The starting design is a nanobody (VHH) set against a FeoA-like domain protein from an unclassified Helicobacter, with both chains numbered sequentially rather than by an antibody scheme.

Target: MTLINAVHGKYYKIDKIDTKNQELINRFMSLGVYEGTVVTPAFETSLKQTYSVYIDGMQVALRRSEAKIIYIEEVVGEAVDNA

Starting nanobody: QVQLQESGGGLVQAGGSLRLSCVASGRGASTDNLVWFRQAPGKERKFVAAIFRRGTYYAESVKGRFTISRDNAKNTVHLQMNSLKPEDTAVYYCHSPIPEERRGYWGKGTQVTVSS

The two are predicted to dock like this:
């Protein structure tokens, strides 16, 4: 599934980002969007063209075209904190 | 807990080189996925280089000058920075998105200052 299918109130781990576009990769890396990152939707509803997520406590806004290529896996159970 | 510690920063003349290190330690520490960022005064944090199991990635501004590598025996990732420019002056941070954590870990940063 991709980030456009993410459900508010759930946590997801980014599995892969399906692009070879270097400019998009650089943008994603700068936003903290990359393999292994845990994300959660910021709002229950969103505009069809914009997806807002939280990464490391910061809100990140993505276009639908960007969210469509970010593959995610639901985090089953509660993730271990770095206490 | 996982801890990331950067080292190798300092003052260097333009055209010089520095080698940064990021050591991962603690329970569950891994260098499988590790990303270098930098933040210059008054600017946003920017991506520099990343090393993942699937490959390495570089920001266009550092491609050909910086090399990221992993030393699994020491649980360390290095960033070799050659042909340094004043524009490379920043605090350099490493970040690890460890799979079992909801959020990753950040190092405290190491200052790199490139003088003309």
């Amino acid at each position: 599934m991709t980030l456009i299918n993410a459900v508010h109130g759930k946590y997801y781990k980014i599995d892969k980002i399906d692009t070879k576009n270097q400019e998009l990769i650089n943008r994603f890396m700068s936003l903290g969007v990359y393999e292994g990152t845990v994300v959660t939707p910021a709002f229950e509803t969103s505009l069809k063209q914009t997806y807002s997520v939280y990464i490391d406590g910061m809100q990140v806004a993505l276009r639908r075209s960007e969210a469509k290529i970010i593959y995610i896996e639901e985090v089953v159970g509660e993730a271990v904190d770095n206490a | 807990q996982v801890q990331l510690q950067e080292s190798g920063g300092g003052l260097v003349q333009a055209g010089g080189s520095l080698r940064l290190s990021c050591v991962a330690s603690g329970r569950g520490a891994s260098t499988d996925n590790l990303v270098w960022f930098r933040q210059a005064p008054g600017k946003e944090r920017k991506f520099v280089a990343a090393i993942f199991r699937r490959g390495t990635y570089y920001a266009e501004s550092v491609k050909g000058r910086f090399t990221i590598s992993r030393d699994n025996a020491k649980n360390t990732v290095h960033l070799q920075m050659n042909s340094l420019k004043p524009e490379d002056t920043a605090v350099y941070y490493c970040h690890s998105p460890i799979p079992e954590e909801r959020r990753g870990y950040w190092g405290k940063g190491t200052q790199v200052t490139v003088s003309s």

The nanobody's framework residues F37 and F47 and its CDR2 residues A50, F52 and Y57 gather around M29, on a target helix. Binder V35, F52, H95 and P97 surround Y34 in a nearby target loop. Toward the edges, binder R54 forms a salt bridge with target E35, and R102 in CDR3 lies against target Y11, V38 and A79. All structures and binding effects here come from a model's assessment of predicted complexes, not from measurement.

Y58A/P97L/P99G is predicted to bind more weakly than the start. Binder Y58 had a backbone hydrogen bond to target Q22, P97 rested on target Y34 and G36, and P99 grazed target K13. The model cannot place the variant reliably, so its new contacts are unknown. Losing two prolines may loosen CDR3, but no mutation is tested alone.

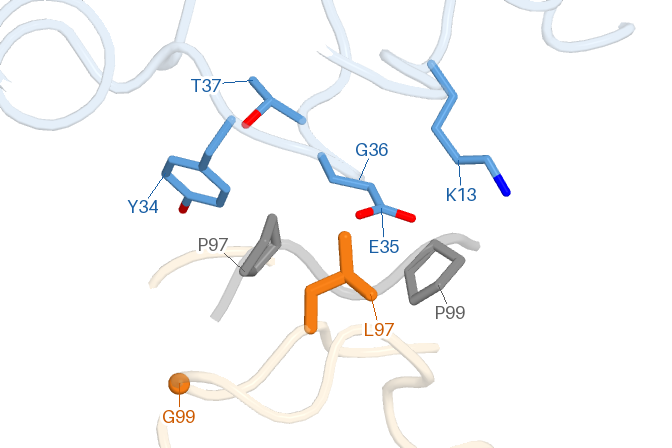
P97L and P99G near target K13, Y34 and G36, with old side chains in gray, new ones in orange and target residues in blue. Here and below, any dashes link polar atoms that lie close in one sampled model; the description keeps to bonds found in a majority of the models.

R53H/R102F also lowers predicted binding relative to the start. Binder R53 only brushed target E35, while R102 lay across target Y11, V38 and A79. Two positive charges go at once, and without a dependable pose neither mutation can be singled out.

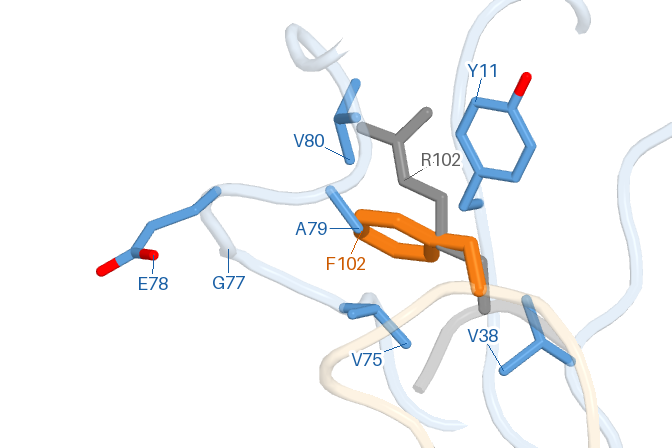
R102F beside target Y11, V38 and A79.

With P99L/E100L/R102E, the prediction is weaker binding, and the start remains the running best. Binder P99 and E100 made only glancing contacts, with target K13 and with target A79 and V80 respectively. The variant has no trustworthy placement, though a short, charged glutamate at 102 seems a poor match for the largely nonpolar patch the arginine covered.

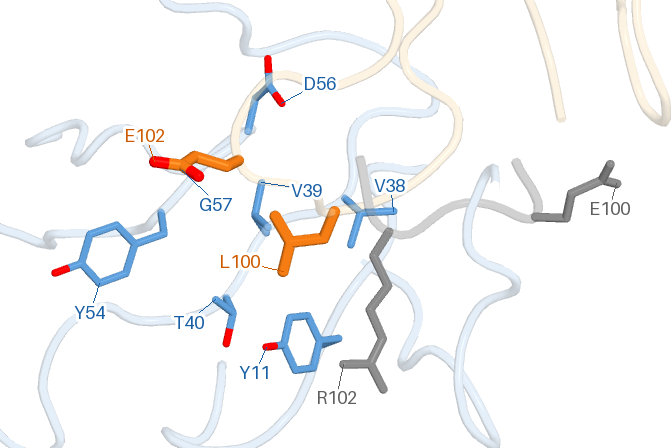
E100L and R102E, with the variant laid onto the earlier design's pose near target Y11, V38 and D56.

L34M/P97Y is predicted to bind much more tightly and becomes the running best. Binder position 34 makes no lasting target contact as either leucine or methionine. Y97 keeps the proline's contacts with target Y34 and G36, extends to T37 and V38, and hydrogen-bonds to the V38 backbone. The gain comes despite the loss of binder R54's salt bridge to target E35. A tyrosine suits an exposed strand, offering a ring to cover it and a hydroxyl for its backbone, but M34 could also be contributing indirectly.

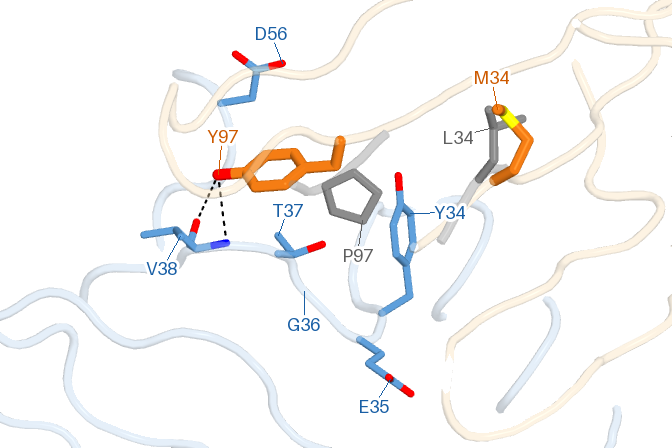
P97Y and L34M, with target Y34, G36, T37 and V38.

R102F on this background tightens predicted binding further and is carried forward. In the running best, the arginine touched target Y11 and V38, and the phenylalanine reaches A79 as well. An uncharged ring plausibly fits this aromatic and aliphatic patch better. The earlier setback with R53H/R102F may therefore reflect R53H or the different background.

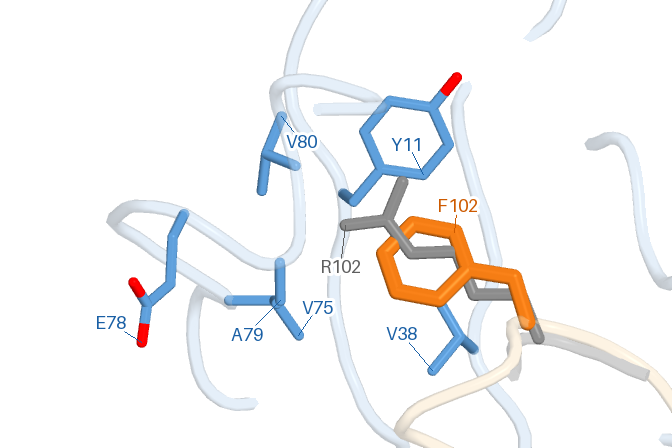
R102F among target Y11, V38 and A79.

Y58F/P99F/G104I is again predicted to bind more tightly, and all three mutations join the running best. Binder F58 retains the backbone hydrogen bond to target Q22, which needs no side-chain hydroxyl. Where P99 met only target K13, F99 also covers V38, V75 and A79, sharing a hydrophobic patch with binder F102. I104 keeps the glycine's backbone hydrogen bond to target D56 and adds side-chain contact there.

Elsewhere, binder Y97 gains contact with target I55, binder R103 with target D56, and binder E100 makes a backbone hydrogen bond to target N82. CDR3 appears better seated overall, although the credit cannot be divided among the mutations.

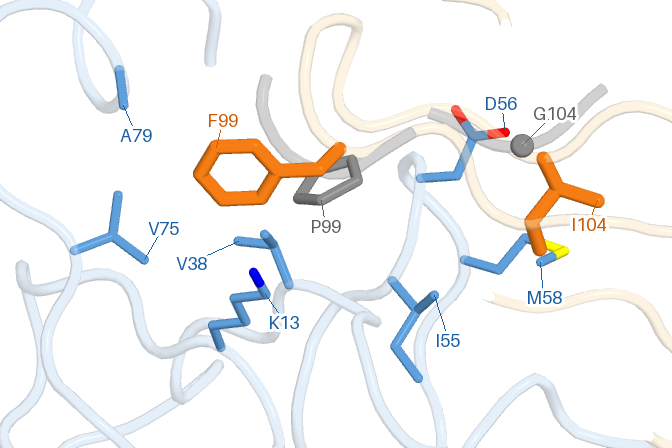
P99F and G104I, with target K13, V38, D56, V75 and A79.

Y57H is predicted to bind more weakly than this running best. The binder's tyrosine spanned I25 and M29 on the target helix, whereas histidine reaches only M29. A smaller, more polar ring probably covers this hydrophobic surface less well. Binder R54's contact with target K16 and the bond from binder E100 to target N82 also disappear.

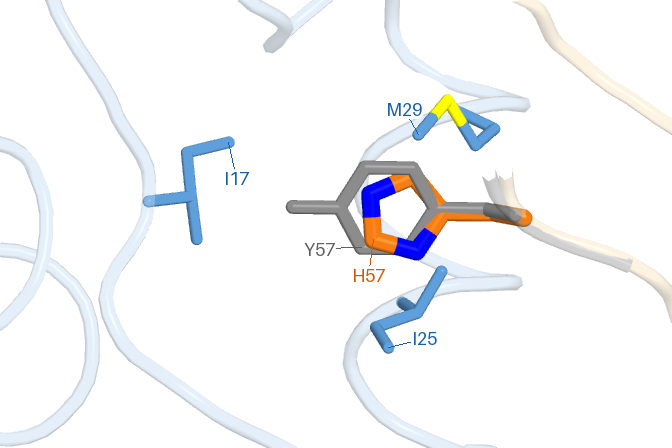
Y57H next to target I25 and M29.

For Y57N/F58Y, predicted binding falls sharply, and no reliable pose emerges. Binder Y58 made the same backbone bond to target Q22 in earlier designs, so suspicion falls mainly on N57, which is short and polar where a ring used to cover target I25 and M29.

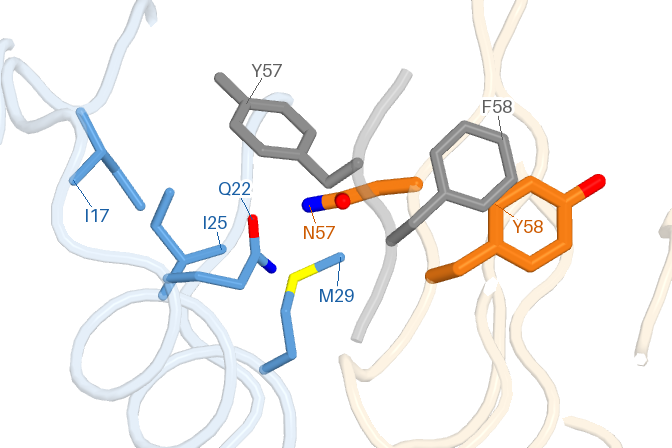
Y57N and F58Y near target Q22, I25 and M29.

N33L/S96V/Y97N is predicted to bind far more weakly. Binder N33 leaned on target Y34 and S96 skimmed it, while Y97 made a backbone hydrogen bond to it and contacted Y34, T37, V38 and I55. The model finds no convincing arrangement for the variant. Asparagine could hardly span the tyrosine's footprint, but the other mutations may hurt too.

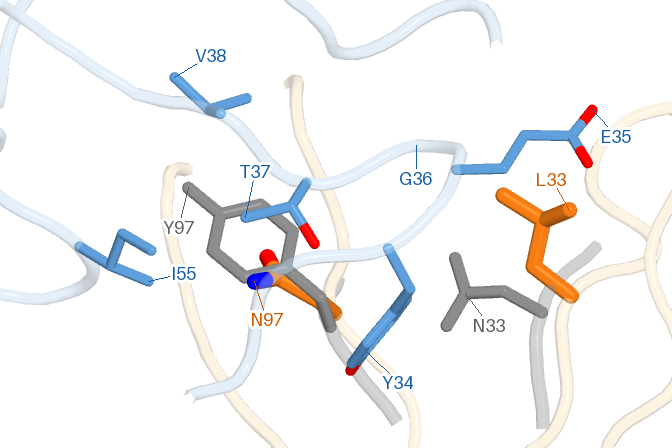
Y97N and N33L around target Y34, T37, V38 and I55.

Weaker binding is also predicted for F58L/A59Y. Binder L58 only grazes target Q22, without the backbone hydrogen bond F58 made. Binder A59 lightly touched target Q22 and N26, and the much larger Y59 merely brushes Q22. The added bulk buys no contact and may be shifting this stretch of backbone.

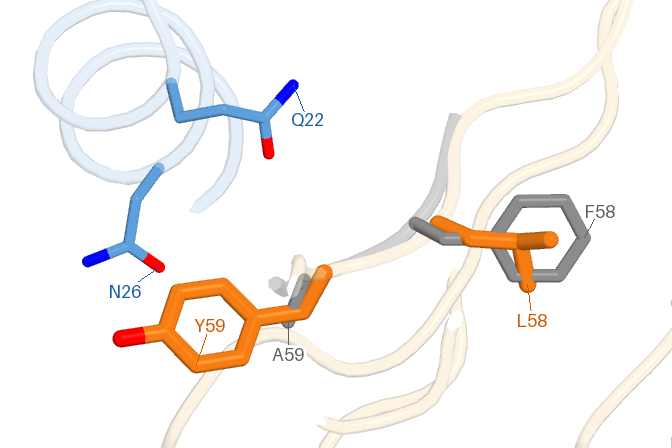
A59Y and F58L beside target Q22 and N26.

Y57W/Y97H brings a large drop in predicted binding. It replaces both the binder ring over target I25 and M29 and the one stretching from target Y34 to I55. Histidine may be too short at 97, or tryptophan awkward at 57, but with no credible pose the cause stays open.

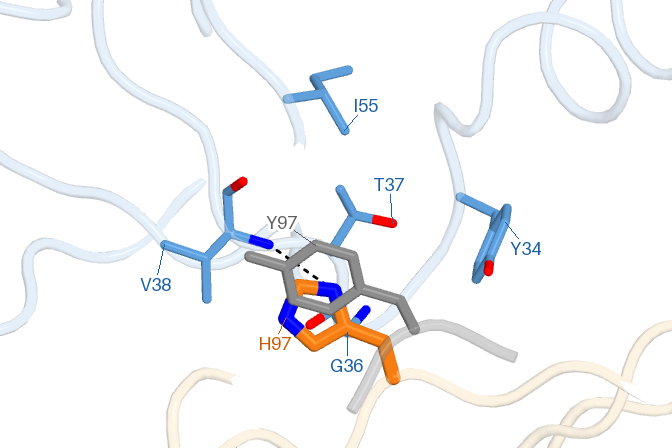
Y97H with target Y34, T37, V38 and I55.

Y57W/F58H is likewise predicted to bind much more weakly. Binder W57 still contacts target I25 and M29, but H58 loses the backbone bond to target Q22. Further away, binder R54 loses target K16, binder E100 loses target N82 and binder F102 loses target A79. These scattered losses suggest a shift of the whole nanobody, which either mutation could cause.

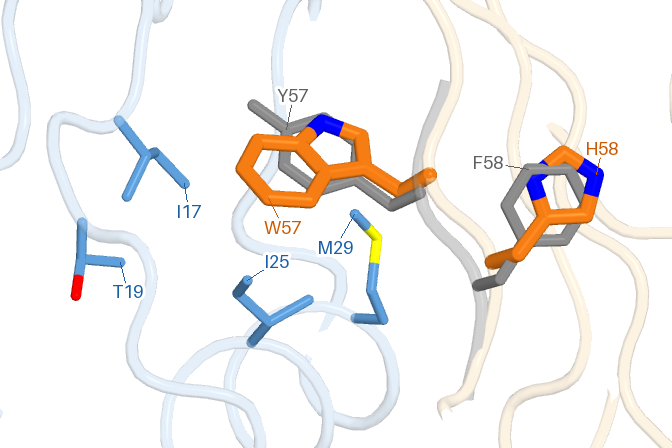
Y57W and F58H near target I25 and M29.

F58Y/Y97F is predicted to bind far more weakly than the running best. Binder Y58 keeps the bond to target Q22. F97 retains the backbone bond to target Y34 and the contacts with Y34, T37 and V38, but no longer reaches I55. The binder's E100 and R103 also lose target N82 and D56, respectively. The hydroxyl at 97 may help seat CDR3, though F58Y is not excluded and the contacts only partly explain so large a drop.

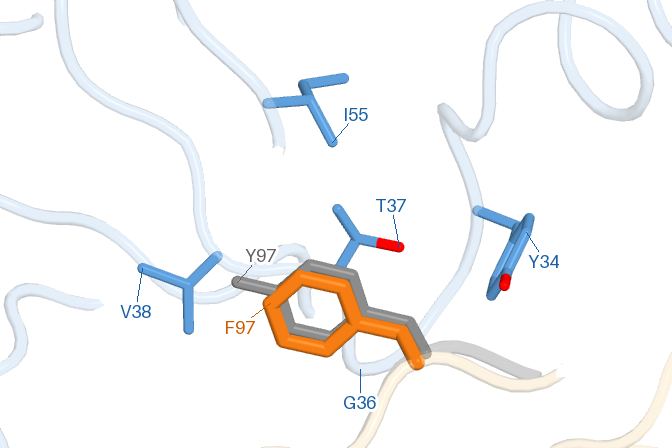
Y97F with target Y34, T37, V38 and I55.

With Y97G/I104F, predicted binding is much weaker and the pose becomes uncertain. Glycine removes the binder side chain that covered target Y34, T37, V38 and I55, while phenylalanine adds bulk where binder I104 met target D56. The missing ring is the likelier cause, but the two are not separated.

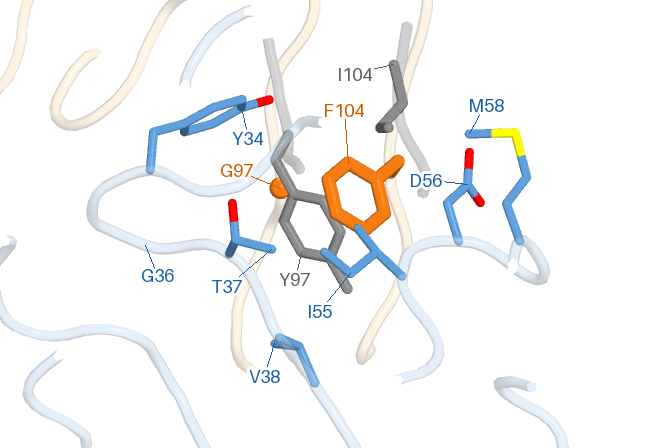
I104F and Y97G near target Y34, V38, I55 and D56.

F52W alone is predicted to bind far more weakly. Binder F52 sat among target M29, Y34 and E35, linking the helix and loop contacts. The variant cannot be placed with any certainty, so it is only an inference that the larger indole overfills this space.

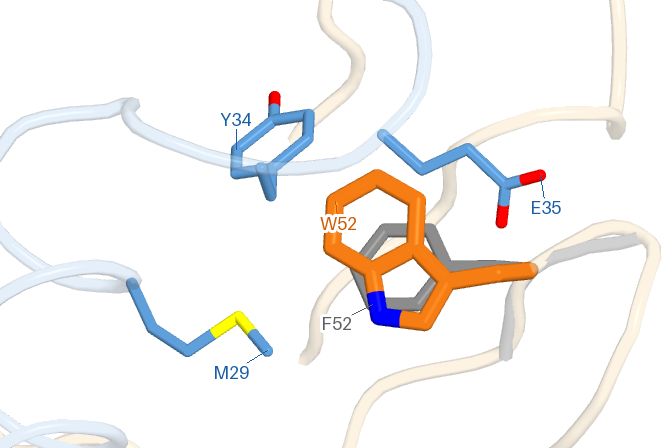
F52W, with the variant laid onto the earlier design's pose beside target M29, Y34 and E35.

Y97P/F102R causes a steep fall in predicted binding. It restores two starting residues, giving up binder Y97's reach along the target strand and binder F102's contacts with target Y11, V38, A79 and A83. No dependable pose results, but the outcome agrees with the earlier gains when these rings came in.

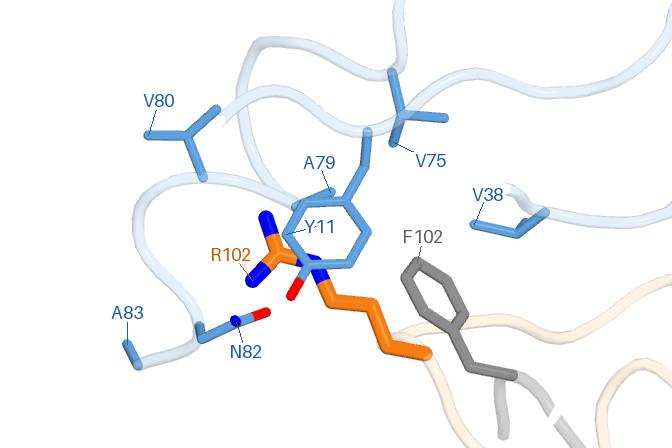
F102R among target Y11, V38, A79 and A83.

Y57S is predicted to bind much more weakly, again without a reliable pose. Serine is presumably too small and polar to cover target I25 and M29. As a single mutation, it reinforces the evidence from Y57H that this binder side chain matters.

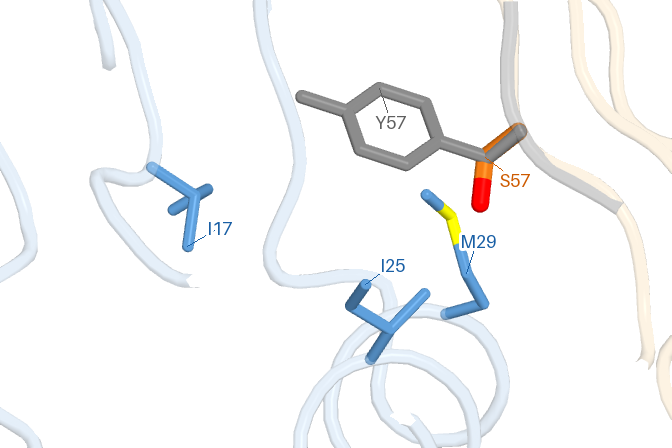
Y57S, with the variant laid onto the earlier design's pose near target I25 and M29.

The best design overall carries L34M/Y58F/P97Y/P99F/R102F/G104I. It is predicted to bind much more tightly than the start, although the model is only moderately sure of its interface.

Final nanobody: QVQLQESGGGLVQAGGSLRLSCVASGRGASTDNMVWFRQAPGKERKFVAAIFRRGTYFAESVKGRFTISRDNAKNTVHLQMNSLKPEDTAVYYCHSYIFEEFRIYWGKGTQVTVSS

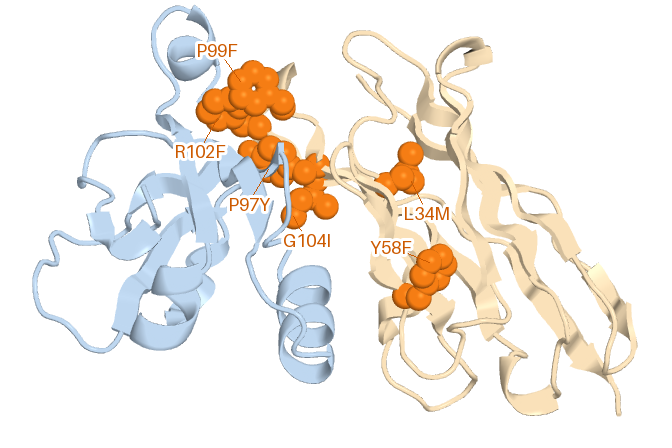
The final complex, with the target in pale blue, the binder in pale orange and the side chains that differ from the start as orange spheres.

For this target, the predictions favor aromatic coverage of its exposed hydrophobic surfaces. Around target I25, M29 and Y34, that means tyrosine at binder 57 and phenylalanine at 52, supported by the untested F37, F47 and H95. Along target Y34, T37, V38 and I55, they favor tyrosine at binder 97, where every replacement came with other mutations but always with a large predicted loss. Over target Y11, V38, V75 and A79, they favor phenylalanine at binder 102 and, less directly established, at 99.

At the rim, the best design keeps backbone hydrogen bonds from binder F58 to target Q22 and from binder I104 to target D56, while binder R54 forms a salt bridge with target D15. The predictions argue against smaller or more polar residues at binder 57 and 97, tryptophan at 52, charge at 102, and changes around 58 that give up the bond to target Q22.